Substitutions in a minibinder against a Closterium BTB domain-containing protein

The starting design is a 63-residue minibinder that lays two helices against a largely helical surface of its target, a BTB domain-containing protein from the Closterium peracerosum-strigosum-littorale complex.

Target sequence, possibly one domain of the protein: MFSSGFQEERSRLVQIQDMDRATLKLLLAFMYSGVLDMTSAKSRELELLNAADKYGVEELKQYLELPLCALLSTVNAFELLRASERHDVPHLKEASVEHIIHKMDREESAIILKEMMFGDDMTERVLAGTIMERLWLSKP

Starting binder sequence: DLSEEEEEELVKRSAKVAIEIYKEELKYVKDEKDRKIIKELMVMFAKFYDPDGDIDVEEILKI

Predicted structure:
């Protein structure tokens, strides 16, 4: 029993080694205090989202959705869509889809969608399918 | 700079090409979860982007 708990703690420590120290500090501070220092988190939102998801800190995932939605632009909308699917953050996913459909140039988004649909990555295909379905449903 | 009609045709054409790629791929894909996903995408693309009915949805479901 005691050795079993010790073994699991060592396994968690090994997992932590693949995260930089600043991101780890922010994750631990949030777990302790429930507050994220937004100045320190700037430019680390995606890294924190990945860490929060990996370690099951769902409250931090939800906390990060609004800042990530505020970062949406034509340049990063597909990146944020992918991150939102990867990390199961549905509000960011919805905001990303809406941005792609209503804010992006259709020719530019169609090129990216074609690459996603024609490739062999099933997650990419499903994401493209989501956009294609909503594009159809958004027609007047 | 594409007109609204040209943009719709680009998307429609891409959906139809994807259906043909997926149909060929189904000959080799054995994992049932993957096959289900591929078929669901093909059916949805045909439903929305093949209004002339060139693609037989019932045939897709048999693959």
């Amino acid at each position: 029993m005691f050795s079993s708990g010790f073994q699991e703690e060592r396994s968690r420590l090994v997992q932590i080694q693949d995260m930089d120290r600043a991101t780890l500090k922010l994750l631990l501070a949030f777990m302790y205090s429930g507050v994220l220092d937004m100045t320190s988190a700037k430019s680390r939102e995606l890294e924190l989202l990945n860490a929060a998801d990996k370690y099951g800190v769902e409250e931090l995932k939800q906390y990060l959705e609004l800042p990530l939605c505020a970062l949406l632009s034509t340049v990063n909308a597909f990146e944020l869509l992918r991150a939102s699917e990867r990390h199961d953050v549905p509000h960011l996913k919805e905001a990303s889809v809406e941005h792609i459909i209503h804010k992006m140039d259709r020719e530019e988004s169609a090129i990216i969608l074609k690459e996603m649909m024609f490739g062999d990555d099933m997650t990419e295909r499903v994401l493209a399918g989501t956009i294609m379905e909503r594009l159809w449903l958004s027609k007047p | 700079d594409l007109s609204e009609e040209e943009e719709e045709e680009l998307v429609k054409r891409s959906a139809k090409v994807a259906i043909e790629i997926y149909k060929e791929e189904l000959k080799y894909v054995k994992d049932e979860k993957d096959r289900k996903i591929i078929k669901e995408l093909m059916v949805m693309f045909a439903k929305f982007y093949d209004p002339d009915g060139d693609i037989d949805v019932e045939e897709i479901l048999k693959i």

Residues numbered above 100 belong to the target, and all others mentioned here belong to the binder. The binder's first helix runs from the target's R106 and A110 to M117, F118 and R125. Its second helix returns past M122, G129 and M132 to W136.

All structures and effects described here come from computation, and none was measured in an experiment. Each step modifies the baseline, meaning the best design so far, and is judged against it.

Step 1, I37L/F48W, is predicted to impair binding. In the baseline, these second-helix residues hold opposite ends of the site, I37 against the target's M122 and F48 against E133 and W136. The variant cannot be placed reliably, so its new contacts are unknown. Tryptophan may be too bulky beside W136, but the different branching of leucine could also matter.

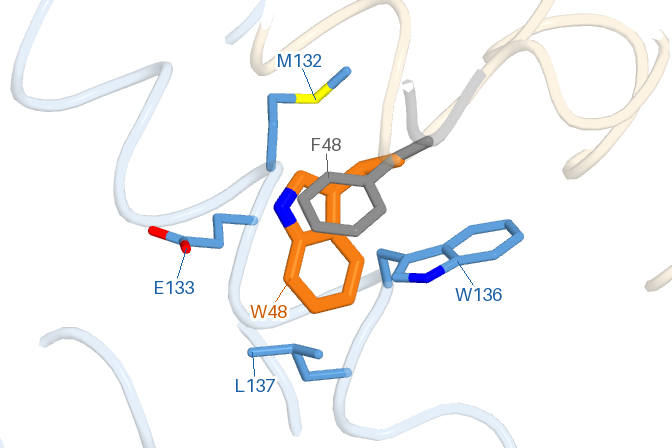
F48W overlaid on the baseline pose near target M132, E133, W136 and L137, with the old side chain gray, the new one orange and target residues blue. Only one of the repeated predictions is pictured each time, with dashes for its possible hydrogen bonds; some don't hold up in repeat predictions, and the text doesn't count them.

In step 2, D34E/Y49D is predicted to diminish binding. The binder's D34 rests on M122, while Y49 lies against M132 and W136 and hydrogen-bonds to the M132 backbone. No clear binding mode emerges for the variant. Trading an aromatic ring for a short, charged group among nonpolar neighbors seems more costly than lengthening an acid.

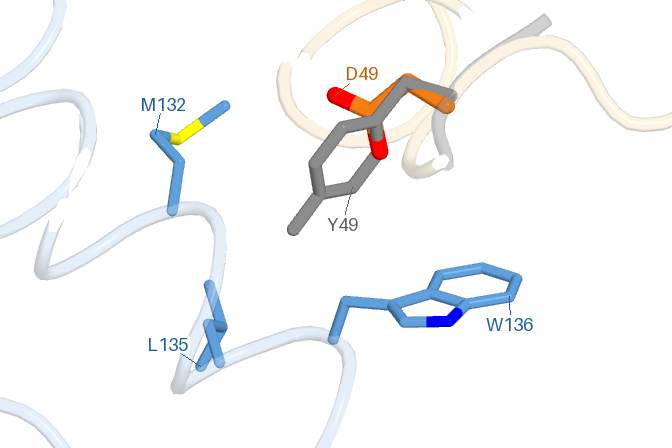
Y49D overlaid on the baseline pose, with target M132, L135 and W136.

Step 3 makes A18G/F45W, which is predicted to impair binding. Both original residues touch the target's M117, with A18 also meeting F118 and F45 covering G129 and M132. Glycine tends to destabilize a helix, and tryptophan may not fit where phenylalanine does. With the variant's placement uncertain, either explanation is possible.

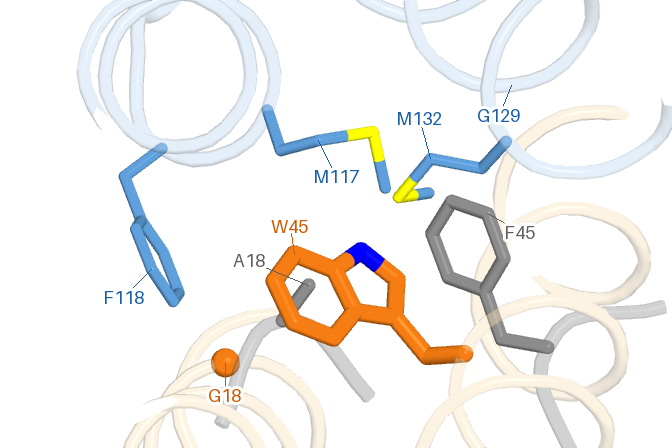
F45W and A18G with target M117, F118, G129 and M132.

The pair in step 4, V11I/Y49H, is predicted to diminish binding. V11 and Y49 reach the target's M132 from different helices, and no dependable contacts can be assigned to their replacements. Histidine is shorter and more polar than tyrosine, so it may miss the backbone hydrogen bond and cover W136 less well.

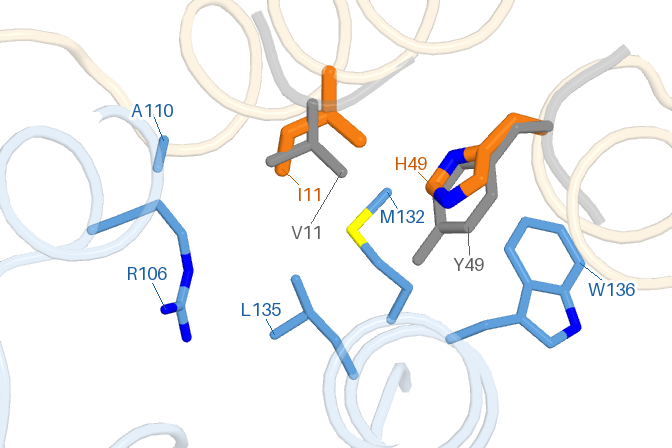
Y49H and V11I on the baseline pose, with target R106, A110, M132, L135 and W136.

Step 5 introduces L10R/I38F and is predicted to impair binding. L10, in the first helix, covers the target's small A110, and I38, in the second, leans on M122. The variant finds no convincing position. Arginine brings charge to a nonpolar contact, and a rigid phenyl ring may crowd the methionine.

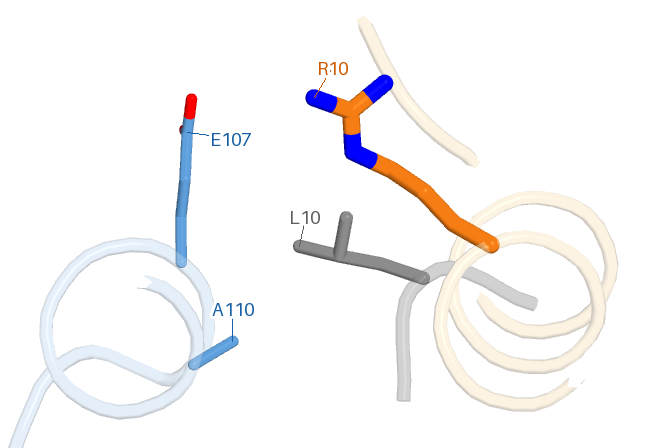
L10R superimposed on the baseline pose beside target E107 and A110.

With A18F/F48L, step 6 is predicted to diminish binding. A18 reaches the target's M117 and F118 with only a methyl group, which suggests little room for a ring. Leucine at 48 would meanwhile offer W136 less surface than phenylalanine does. Both ideas rest on the old contacts, since the new arrangement is unresolved.

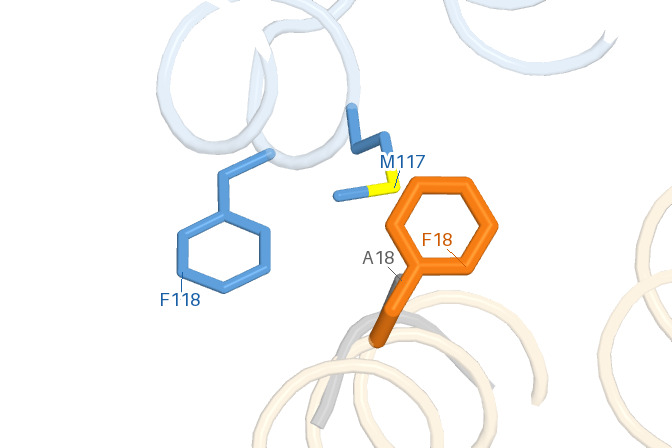
A18F on the baseline pose, facing target M117 and F118.

Step 7, D34A/F45G, is predicted to impair binding. It trims the binder's side chain next to M122 and deletes the ring spanning M117, G129 and M132, leaving no well-defined complex. Because the target's G129 has no side chain, a glycine opposite it probably leaves a hollow in the middle of the interface.

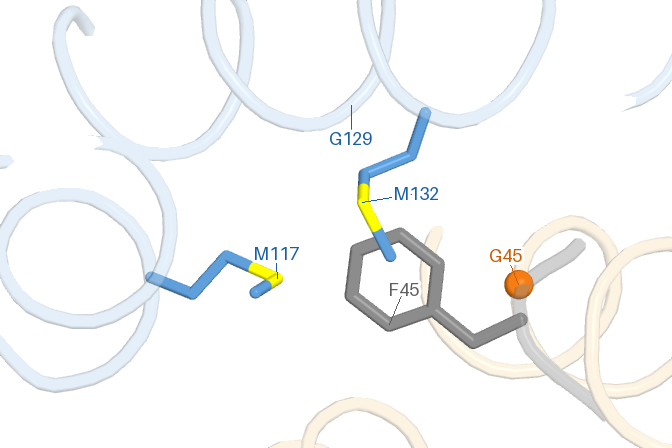
F45G overlaid on the baseline pose, with target M117, G129 and M132.

In step 8, the substitutions L2M/V17I are predicted to diminish binding. L2, in the binder's N-terminal loop, lies against E107, and V17 meets F118 from the first helix. Both replacements remain hydrophobic, yet the variant cannot be positioned with confidence. The contacts do not explain why such mild changes fare poorly.

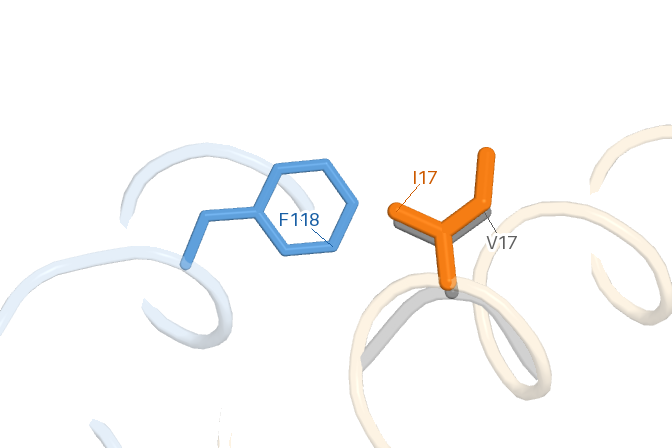
V17I on the baseline pose next to target F118.

Step 9 combines E25G/F45K, a change predicted to impair binding. It removes the acid that forms a salt bridge with the target's R125 and puts a charge where F45 meets M117, G129 and M132. The resulting orientation is uncertain. Burying lysine without a partner is generally costly, and the missing salt bridge may add to the penalty.

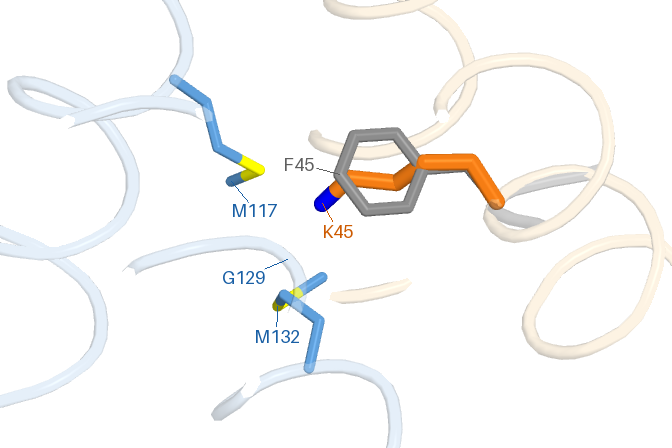
F45K superimposed on the baseline pose among target M117, G129 and M132.

F48M/Y49F, in step 10, is predicted to diminish binding. Both original rings touch the target's W136. Methionine gives up one ring, while phenylalanine keeps the other but lacks the hydroxyl for bonding to the M132 backbone. No trustworthy placement results, and either loss could be responsible. The starting design remains the baseline.

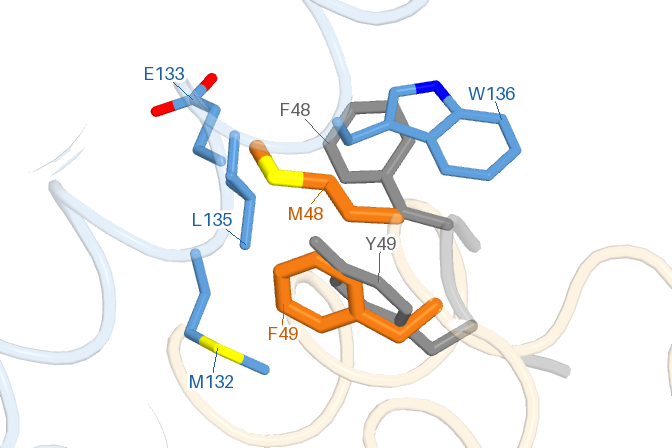
Y49F and F48M on the baseline pose, with target M132, E133, L135 and W136.

Step 11 makes L2S/F45N and is predicted to impair binding. Small polar side chains replace the leucine on the target's E107 and the ring over G129, and the variant has no settled position. Asparagine is probably a poor match for M117 and M132, which offer it little in return for shedding water.

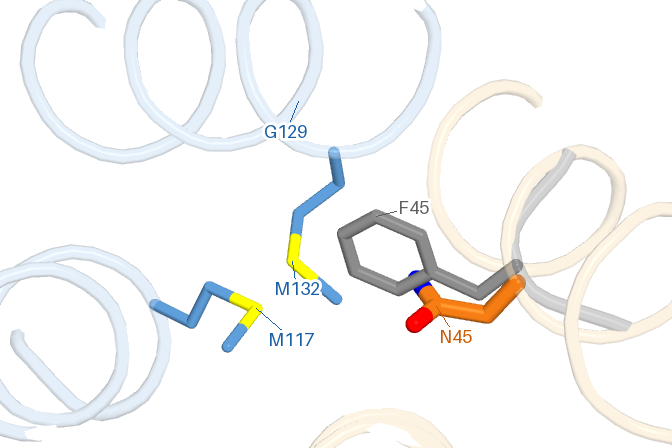
F45N overlaid on the baseline pose near target M117, G129 and M132.

Step 12, V11L/I21M, is predicted to improve binding. Both first-helix positions keep their target partners, L11 touching M132 and M21 touching F118, although I37 loses its contact with M122. The longer side chains may fit more comfortably, and both suit a helix better than the beta-branched residues they replace. Neither can be credited alone, and both enter the baseline.

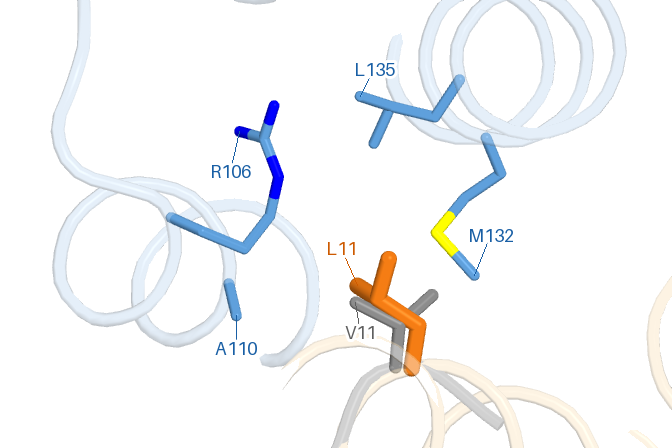
V11L with target R106, A110, M132 and L135.

In step 13, L11K/F48D is predicted to diminish binding sharply. Charges replace the leucine on the target's M132 and the ring against E133 and W136, and no reliable complex emerges. Both hydrophobic contacts probably suffer, and the aspartate may also be repelled by E133.

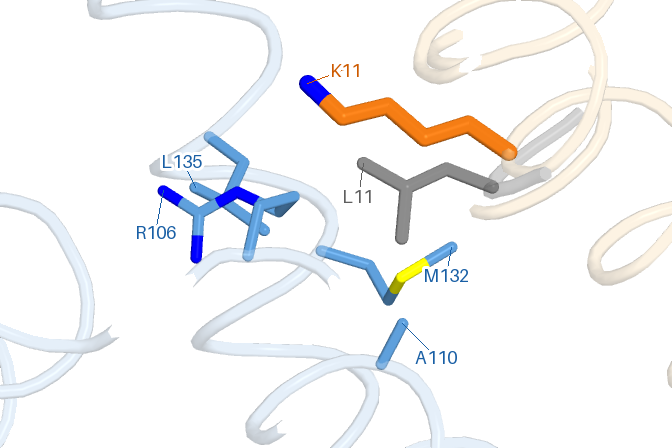
L11K on the baseline pose, with target R106, A110, M132 and L135.

Step 14 introduces L11G/A15D, which is predicted to impair binding severely. L11 sits against the target's M132, and A15, one helical turn along, only grazes it. The variant's contacts cannot be determined, but glycine would strip away packing while aspartate would set a charge beside the same nonpolar side chain.

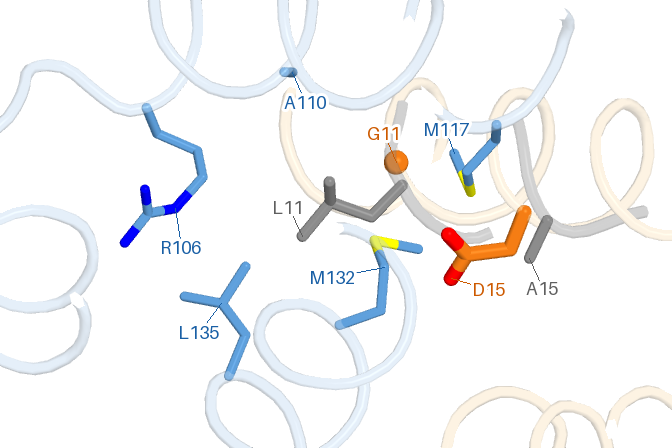
L11G and A15D on the baseline pose, with target R106, A110, M117, M132 and L135.

The pair in step 15, V17Y/M44H, is predicted to diminish binding greatly. V17 touches the target's F118, and M44 lies across G129 and E133. Tyrosine may be oversized for the first site, and histidine may be unable to follow the surface as flexible methionine does. The variant's placement is too uncertain to tell.

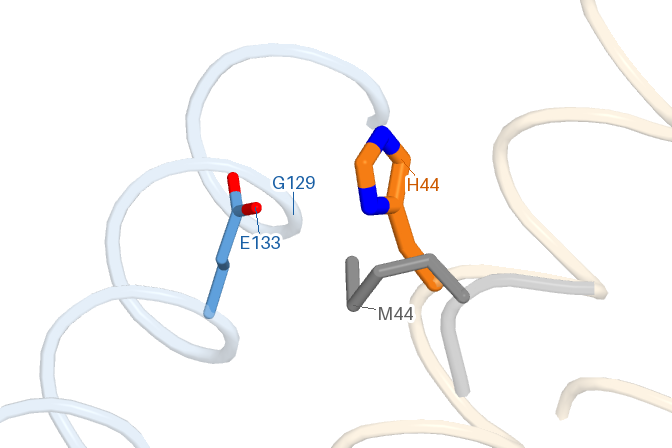
M44H superimposed on the baseline pose beside target G129 and E133.

With M21K/I38L, step 16 is predicted to boost binding greatly. K21 preserves the contact with the target's F118 and adds a salt bridge to D120, though it also approaches the positive R125. Lysine can do both jobs because its charge sits at the end of a hydrocarbon chain. L38 rests on M122, as isoleucine did.

Elsewhere, the binder's L11 gains a contact with A110 and S14 gains one with K114, while E25 comes near the similarly charged D120. The benefit could come from the salt bridge, the leucine's fit or the broader packing. Both substitutions are carried forward alongside L11.

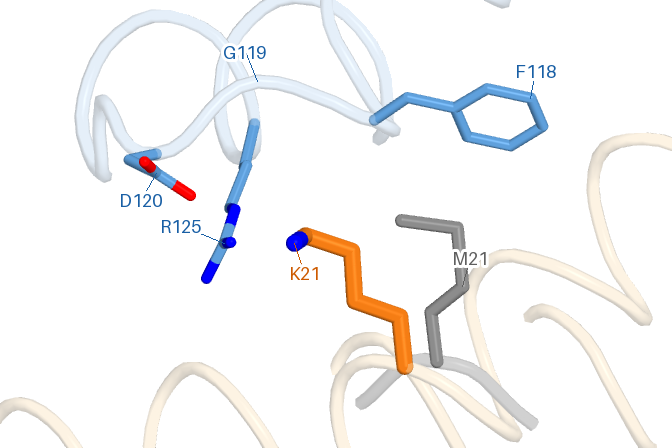
M21K with target F118, G119, D120 and R125.

Step 17, K21D/F48K, is predicted to impair binding severely. Aspartate at 21 would face the target's D120 with a like charge and have little hydrocarbon to offer F118. Lysine at 48 removes the ring beside W136, and any attraction to E133 is apparently not enough to compensate. These are inferences, as the variant has no dependable orientation.

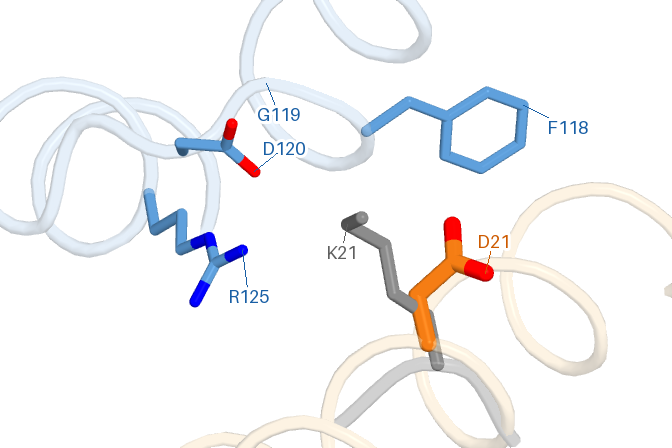
K21D overlaid on the baseline pose, with target F118, G119, D120 and R125.

In step 18, E7Y/K21I is predicted to improve binding. The binder's E7 touched R106 but sat near the negative D105. Y7 removes that pairing of like charges, keeps the R106 contact, reaches L135 and hydrogen-bonds to S109. Position 21 returns to isoleucine and still meets F118, giving up both the D120 salt bridge and the positive charge near R125.

The binder's D1 now lies against D105 and hydrogen-bonds to the R106 backbone, exchanging one acidic neighbor, E107, for another. L11 loses its A110 contact, and E25 is no longer close to D120. The tyrosine's added contacts plausibly drive the gain, though it is not tested alone. Both substitutions are kept.

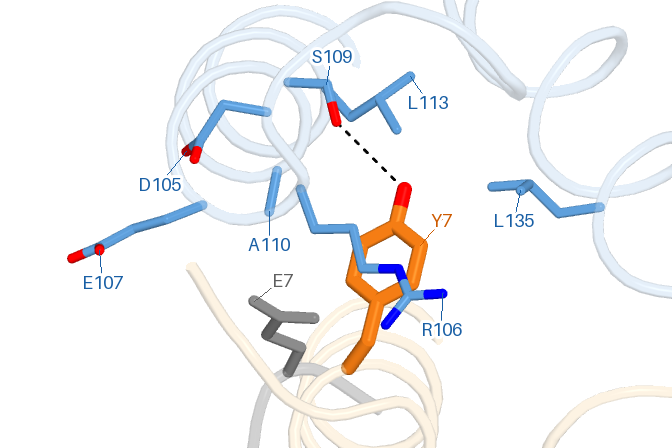
E7Y with target D105, R106, E107, S109, A110, L113 and L135.

The best design overall is this last baseline, which differs from the start by E7Y/V11L/I38L. Together, these substitutions are predicted to boost binding greatly, and the interface is modelled with confidence.

Final binder sequence: DLSEEEYEELLKRSAKVAIEIYKEELKYVKDEKDRKILKELMVMFAKFYDPDGDIDVEEILKI

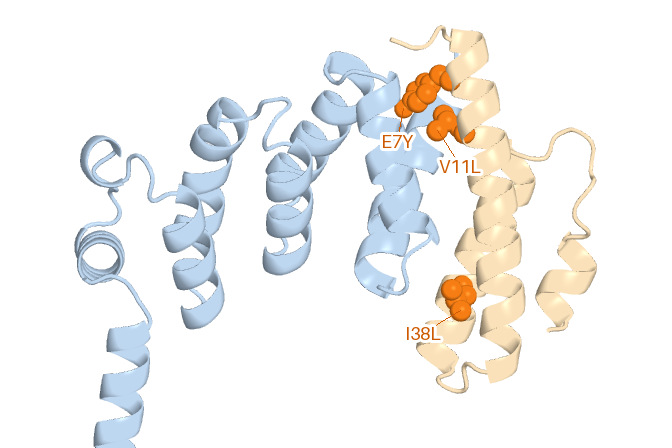
The whole final complex, with the target pale blue, the binder pale orange and the side chains that differ from the start as orange spheres.

Against this target, the predictions favor a hydrophobic interface built around aromatic residues on the binder's second helix. F45 covers M117, G129 and M132, while F48 and Y49 meet W136, and Y49 also bonds to the M132 backbone. Every variant that alters one of these rings is predicted to diminish binding, although each carries a second substitution. Nonpolar side chains complete this helix, with I37 and L38 on M122 and M44 across G129 and E133.

On the first helix, the favored design has a hydrogen-bonding tyrosine at 7, a leucine at 11 against M132 and L135, and compact V17 and A18 beside F118. Position 21 appears to need enough hydrocarbon to meet F118, which isoleucine, methionine and lysine all supply. Y22 bonds to the M117 backbone, and the acids E8 and E25 pair with the target's K139 and R125.

The predictions argue against glycine at helical contact positions, large rings at 17, 18 or 38, and charges at nonpolar contacts such as 10, 11, 45, 48 and 49. Charge appears better tolerated where the target offers an opposite charge and the existing packing is preserved.